The target is 8-oxo-dGTP diphosphatase from Legionellales, possibly one domain of it, and the binder is a nanobody.

Target sequence: MASTSQVSVAIGVIRQDASILVTRRLPSVDCPNLWEFPGGKMQQHETVEAGLARELYEEINIQVVSCRPVVQFRHVYSHAIVTAYVYLIQHYLGEPKSIEGQQMQWVTLEEILDLNMLDANKVIISQL
Starting nanobody, the first reference: EVQLVESGGGVVQPGGSLRLSCAASGSTISNAFLAWYRQAPGKQRELVALILKNGRAASADSVKGRFTISRVNAKDTVYLQMNSLRPEDTALYYCYMLRIERGEFSQYWGQGTLVTVSS

Predicted complex (target, then binder):
């Protein structure tokens, strides 16, 4: 019986006025060069809030102060089932900057229409 | 079963207007993300406009200021008002709906309605 890997990811919606922060996946990773919301895989034993805080610090150098859930959804990719936990970052310290080399951009809803994004990001956009 | 049926396409002269309609059956649209896409011959399908369940809407740069998406939840219908039409707007226009139920999402597409802009 073939096993399907299961992955939990924490995703942060970060707003500044009418704009939302997006990052572009590196050329060296799966689904390269697509735009996404910042976040990443949760480690074992992490709460969603803890995993989200760690990922956002590692990727964009912010310290999450408060956040709240927006949506949780599951999506089946080729050989992986991904459960996404999407949170709104209500307050954070620091100025976002790319730590891992990804392009980073503040975008309005209209600007998102012209970006090449992962299909599952439509779920997140639907909640904005 | 959920179905989306587009209507309102046709042939129009440059500078003209059309209003596309998309009626949903088998589901309400009140909690749905709705959009219009188009596909011109030989081109990839592209997002034209979207409208969120809370009424926030956005249009692609190529149609900004000319196309307006709207929704009437009581009729389970989404519209695309197309003004100042240009030959490059010639395409098959598709209605799109995304719903999230119990942590899973479902996507629905209409069959498309053809818009031809020619003199």
């Amino acid at each position: 019986m073939a096993s399907t890997s299961q992955v939990s990811v924490a995703i942060g919606v970060i707003r500044q006025d009418a704009s939302i922060l997006v990052t572009r996946r590196l050329p060296s990773v799966d689904c390269p060069n697509l735009w996404e919301f910042p976040g990443g895989k949760m480690q074992q034993h992490e709460t969603v809030e803890a995993g989200l805080a760690r990922e956002l610090y590692e990727e964009i150098n912010i310290q999450v102060v408060s956040c709240r859930p927006v949506v949780q959804f599951r999506h089946v990719y080729s050989h992986a089932i991904v459960t996404a936990y999407v949170y709104l970052i209500q307050h954070y310290l620091g100025e976002p900057k790319s730590i891992e080399g990804q392009q980073m951009q503040w975008v309005t809803l209209e600007e998102i229409l012209d970006l090449n994004m992962l299909d599952a990001n439509k779920v997140i956009i639907s909640q904005l | 079963e959920v179905q989306l049926v587009e209507s309102g396409g046709g042939v129009v002269q440059p500078g003209g207007s059309l209003r596309l309609s998309c009626a949903a059956s088998g589901s309400t649209i009140s909690n749905a993300f709705l959009a219009w896409y188009r596909q011109a011959p030989g081109k990839q399908r592209e997002l034209v406009a979207l409208i969120l369940k809370n009424g926030r809407a956005a249009s692609a740069d190529s149609v900004k200021g000319r196309f307006t998406i709207s929704r009437v939840n009581a009729k389970d219908t989404v519209y695309l008002q197309m003004n100042s039409l240009r030959p490059e707007d010639t395409a098959l226009y598709y209605c799109y709906m995304l719903r999230i139920e119990r942590g899973e999402f479902s996507q629905y597409w209409g069959q498309g309605t053809l818009v031809t802009v020619s003199s």

Everything below is computed: the structures are models, and each change is called favorable or unfavorable by the interface score of a structure prediction model, not by an assay.

The first step makes three changes to the binder: F to H at position 33 in CDR1, and I to N at position 100 and E to W at position 104, both in CDR3. Together they are computed to be strongly unfavorable, and the reference stays as it is. In the reference, F33 sits against the target's S126, I100 rests on the target's V123, and E104 forms a salt bridge with the target's R74. The triple variant has no reliably placed interface, so its new contacts can't be read. Losing the negative charge opposite R74 probably hurts, but the three changes can't be separated.

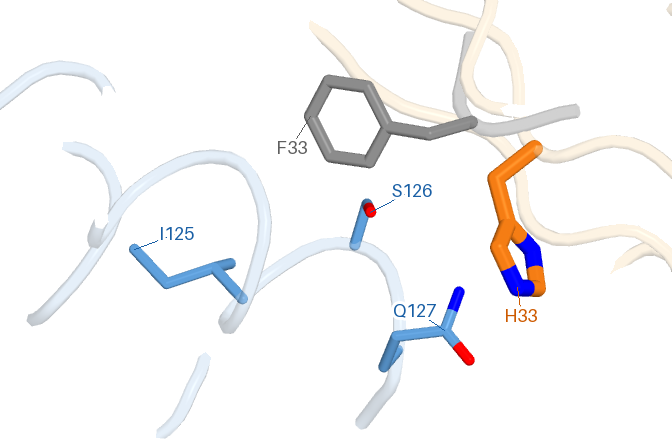
F to H at position 33, with the old side chain in gray, the new one in orange and the target's I125, S126 and Q127 in blue. Each close-up shows one of several predicted models, with close polar atoms joined by dashes; the description keeps to bonds found in a majority of the models.

The next step is a single change, L to Y at position 98 in CDR3. It is computed to be strongly unfavorable, so the reference is kept. L98 makes a nonpolar contact with the target's V123, and with Y the model loses its confident placement of the nanobody. Perhaps the larger, more polar side chain doesn't fit where L did. Since nothing else is altered, the loss belongs to this change alone.

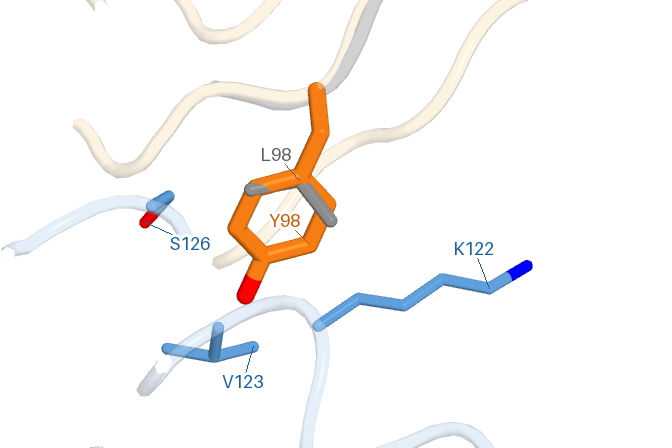
L to Y at position 98, laid onto the earlier design's pose, with the target's K122, V123 and S126.

Three changes follow: F to I at position 33 in CDR1, and R to F at position 56 and A to D at position 57, both in CDR2. The set is computed to be strongly unfavorable and is not carried forward. In the reference, F33 touches the target's S126, R56 lies along the target's L109 with the like-charged R15 nearby, and A57 is only at the edge of L109. The variant's binding pose is too uncertain to show what replaces these contacts. One possible cause is D57, which puts a charge beside a nonpolar leucine, though the other two changes may matter as much.

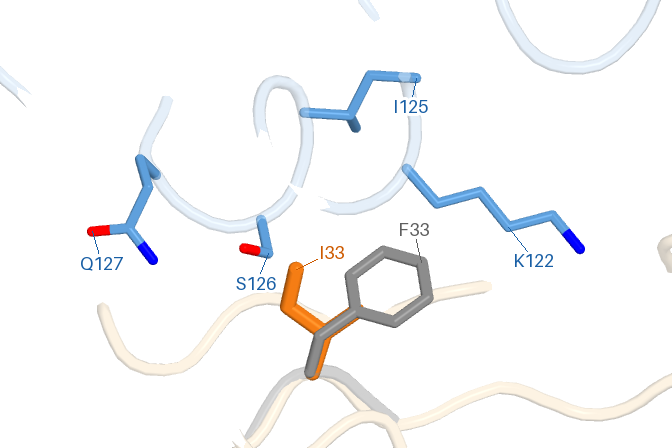
F to I at position 33, laid onto the earlier design's pose, with the target's K122, I125, S126 and Q127.

Next comes Q to E at position 107, late in CDR3. This change is computed to be favorable, and the variant becomes the reference. Q107 has only a marginal contact with the target's K122, whereas E107 forms a salt bridge with it. The likely reason is simple: a negative side chain now faces a positive one. The gain comes even though binder N54 gives up its hydrogen bond to the backbone of the target's L128.

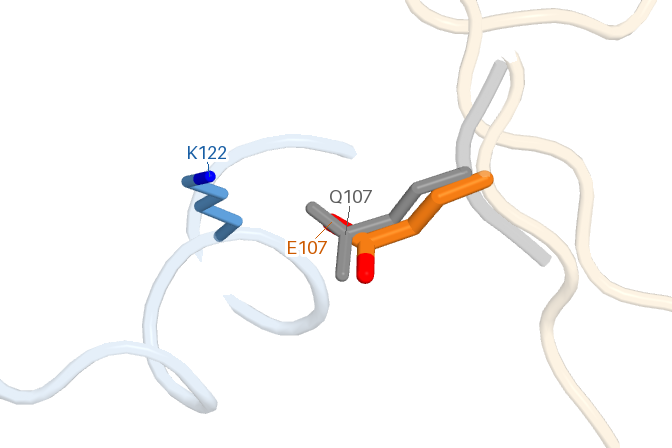
Q to E at position 107, with the target's K122.

The same position is changed again, E to T at position 107. That is computed to be unfavorable, and E107 stays in the reference. T107 has no lasting contact with the target, so the salt bridge to K122 is gone. Binder E104 and F105 pick up contacts with the target's R74 and A120, while the backbone hydrogen bond from binder D61 to the target's D114 disappears. T is polar but uncharged, which probably explains why it can't stand in for E opposite a lysine.

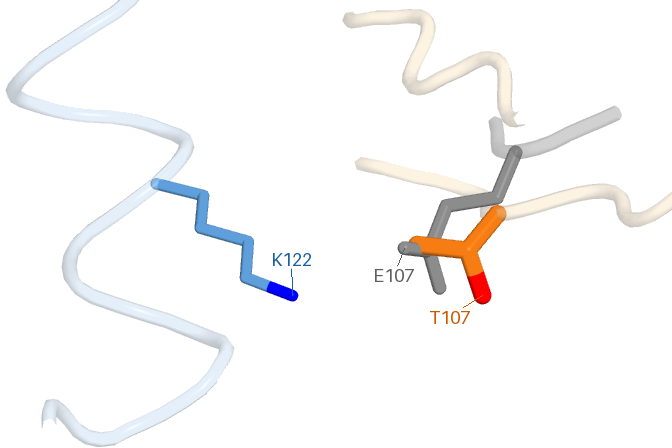
E to T at position 107, with the target's K122.

R to G at position 102, also in CDR3, is computed to be neutral, and the reference doesn't change. Neither R102 nor G102 holds a steady contact with the target. Removing a large, charged side chain costs little here, presumably because it wasn't touching anything on the target.

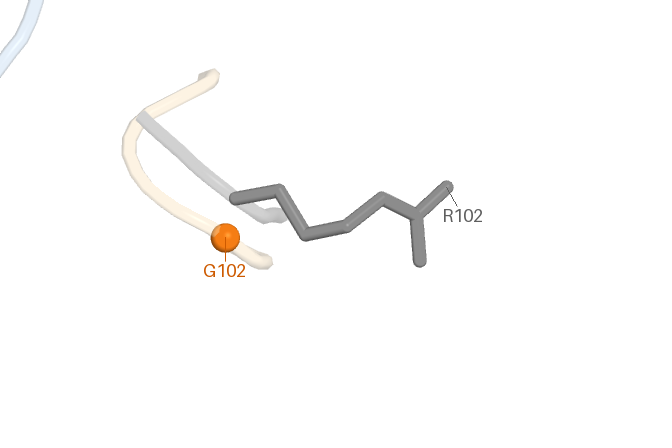
R to G at position 102, where no target residue is close enough to be drawn.

Another step combines L to K at position 50 in CDR2 with Y to E at position 96 and G to I at position 103, both in CDR3. The combination is computed to be strongly unfavorable, leaving the reference in place. L50 sits against the target's L109 and L113, Y96 grazes K122, and G103 shares a backbone-to-backbone hydrogen bond with R74. None of these can be traced in the variant, whose interface is not confidently modelled. A charged K in place of L beside two leucines is a plausible problem, but the step doesn't isolate it.

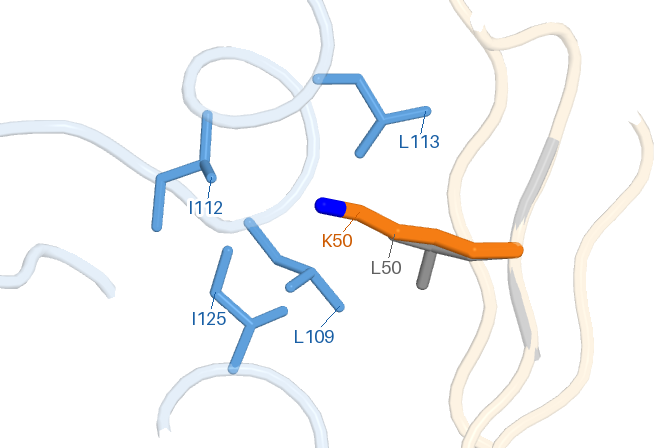
L to K at position 50, laid onto the earlier design's pose, with the target's L109, I112, L113 and I125.

Three more changes are made together: F to N at position 33 in CDR1, A to D at position 58 in CDR2, and E to Q at position 104 in CDR3. They are computed to be strongly unfavorable, and the reference holds. F33 contacts the target's S126, A58 nestles against L109, E110 and L113, and E104 pairs with R74. The model can't settle on a pose for the variant. D58 would bring a negative charge close to the target's own E110, a likely source of repulsion, although the other two changes could also contribute.

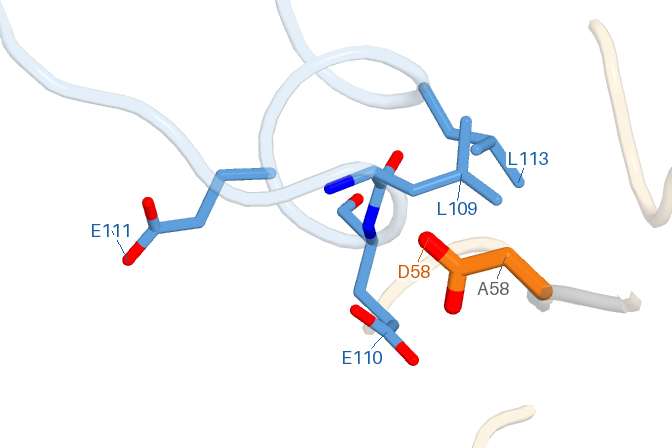
A to D at position 58, laid onto the earlier design's pose, with the target's L109, E110, E111 and L113.

The following step joins S to R at position 30 in CDR1, K to V at position 53 in CDR2, and F to Y at position 105 in CDR3. It is computed to be favorable, and all three changes enter the reference. Position 30 has no steady target contact before or after, and position 53 loses a marginal one with Q127. Y105 keeps the contacts F105 had with the target's F73, H75 and V123 and adds a hydrogen bond to H75. That bond is the clearest visible gain and a reasonable explanation, but the shares of the three changes remain unknown.

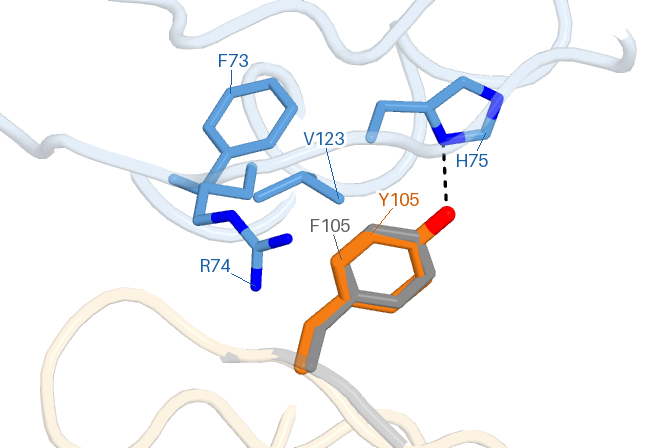
F to Y at position 105, with the target's F73, R74, H75 and V123.

Now F to E at position 33 in CDR1, L to N at position 52 in CDR2 and I to S at position 100 in CDR3 are tried as a set. The result is computed to be strongly unfavorable, and the reference is unchanged. F33 rests on the target's S126, L52 covers L109, S126 and L128, and I100 reaches V71, V123 and Q127. With the changes, no dependable interface remains. All three replace nonpolar side chains with polar or charged ones, which probably weakens a largely nonpolar contact area.

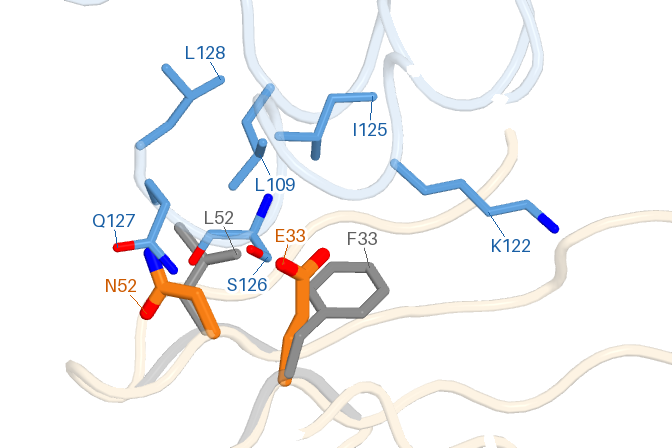
L to N at position 52 and F to E at position 33, laid onto the earlier design's pose, with the target's L109, K122, I125, S126, Q127 and L128.

A to D at position 58 returns, this time with I to Y at position 100 and Y to F at position 105. This trio is computed to be strongly unfavorable, so the reference goes on as before. At stake are the contacts of A58 with the target's L109, E110 and L113, those of I100 with V71, V123 and Q127, and the hydrogen bond from Y105 to H75. The predicted pose is again unreliable. D58 near E110 is a plausible culprit, but it isn't tested alone.

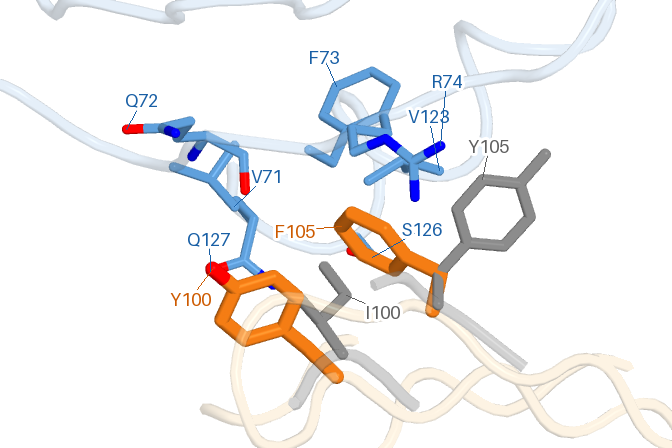
Y to F at position 105 and I to Y at position 100, laid onto the earlier design's pose, with the target's V71, Q72, F73, R74, V123, S126 and Q127.

The next set is F to L at position 33 in CDR1, N to F at position 54 in CDR2 and G to V at position 103 in CDR3. It is computed to be unfavorable, and the reference stands. Here the pose survives: L33 still touches the target's S126, F54 gains contact with Q127, and V103 adds contact with Q72 while keeping its backbone hydrogen bond with R74. Binder L52 also gains I125, but D61 loses its backbone hydrogen bond to D114. The contacts gained outnumber those lost, so they don't explain the result.

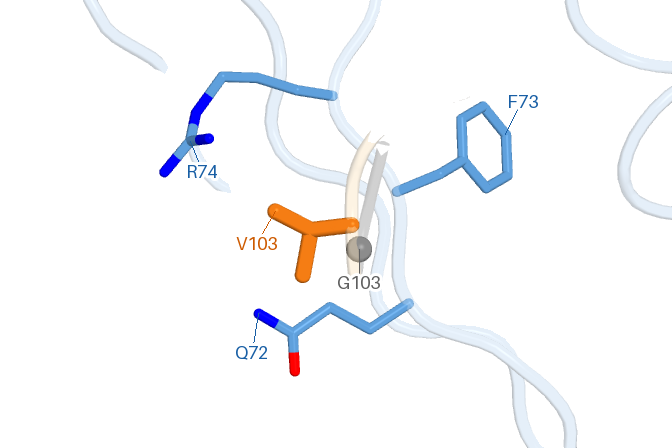
G to V at position 103, with the target's Q72, F73 and R74.

A to T at position 57 in CDR2 is computed to be neutral and isn't adopted. Both side chains only skim the target's L109 and E110. A small, uncharged replacement at the rim probably has little to gain or lose.

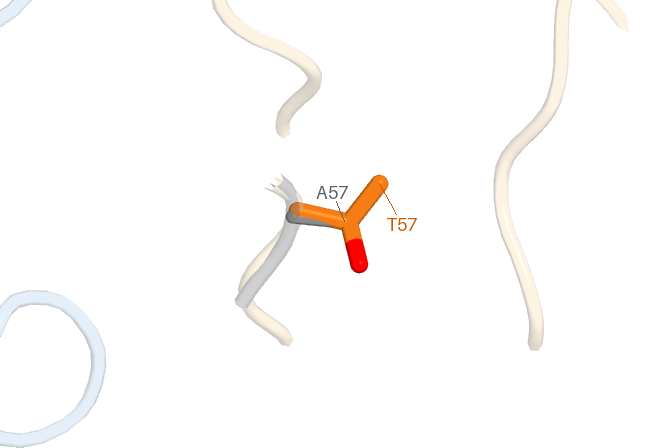
A to T at position 57, where no target residue is close enough to be drawn.

In another single change, G to Y at position 103 in CDR3 is computed to be neutral, and the reference keeps G. Y103 reaches the target's P69, V70 and V71, and its backbone hydrogen bond moves from R74 to Q72. Meanwhile binder L98 loses contact with K122, and I100 loses V123. The new aromatic contacts may simply be offset by those losses.

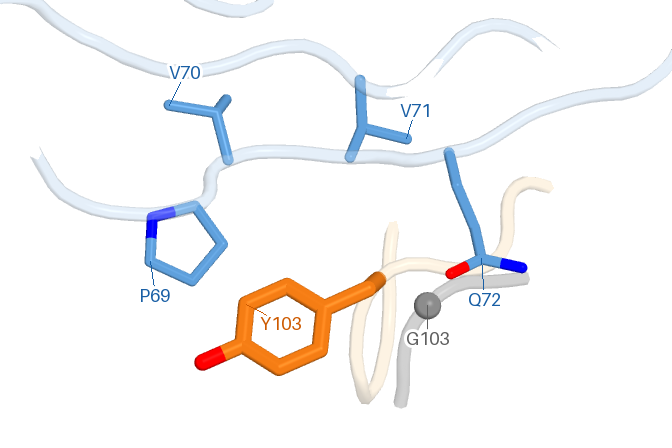
G to Y at position 103, with the old binder laid onto the new pose and the target's P69, V70, V71 and Q72.

I to V at position 29 in CDR1 is computed to be favorable, and it joins the reference. Neither I29 nor V29 has a steady contact with the target. Elsewhere, binder L52 gains I125, and V53 gains both side-chain contact and a backbone-to-backbone hydrogen bond with S126, while A58 loses L113. The benefit may be indirect, but the contacts don't show how position 29 brings it about.

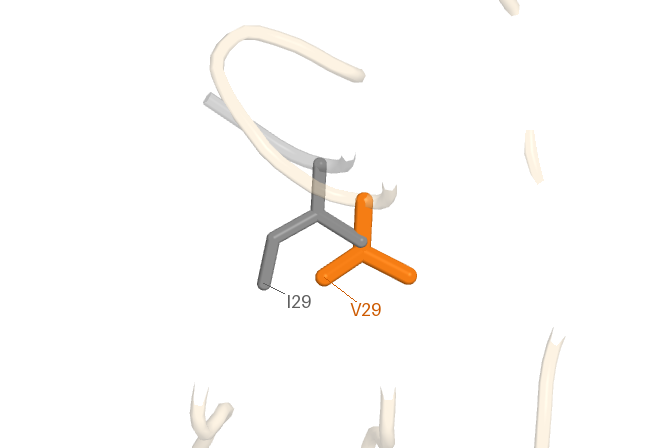
I to V at position 29, where no target residue is close enough to be drawn.

This last reference is the overall best, carrying V29, R30, V53, Y105 and E107. Compared with the starting nanobody, it is computed to be strongly favorable, with a confidently predicted interface.

Final nanobody: EVQLVESGGGVVQPGGSLRLSCAASGSTVRNAFLAWYRQAPGKQRELVALILVNGRAASADSVKGRFTISRVNAKDTVYLQMNSLRPEDTALYYCYMLRIERGEYSEYWGQGTLVTVSS

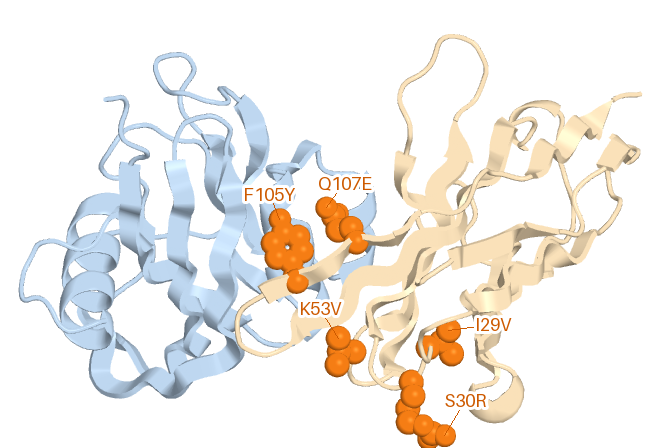
The whole final complex, with the target in pale blue, the binder in pale orange and the side chains that differ from the start as orange spheres.

What the predictions favor on this target is a nonpolar contact area bordered by well-placed charges. Position 107 gives the clearest lesson: E, opposite the target's K122, does better than either Q or T. E104 pairs with R74 in the same way, and both steps that replace it fail, though always alongside other changes.

At position 98, L should stay, since Y fails on its own. Nonpolar side chains also look right at 50, 52 and 100, where polar replacements appear only in failed combinations; at 100 even Y, an aromatic, does so. F33 has no successful replacement, but it is never tested alone. Position 58 seems to need something small and uncharged, and D near the target's E110 is best avoided. At 105, an aromatic ring that can also hydrogen-bond to H75 looks best, with the caveat that Y and F are compared only within larger sets.

Positions 57 and 102 tolerate the single changes tried, and 103 accepts Y without a predicted gain. V at 29 is worth keeping, even though its benefit is unexplained.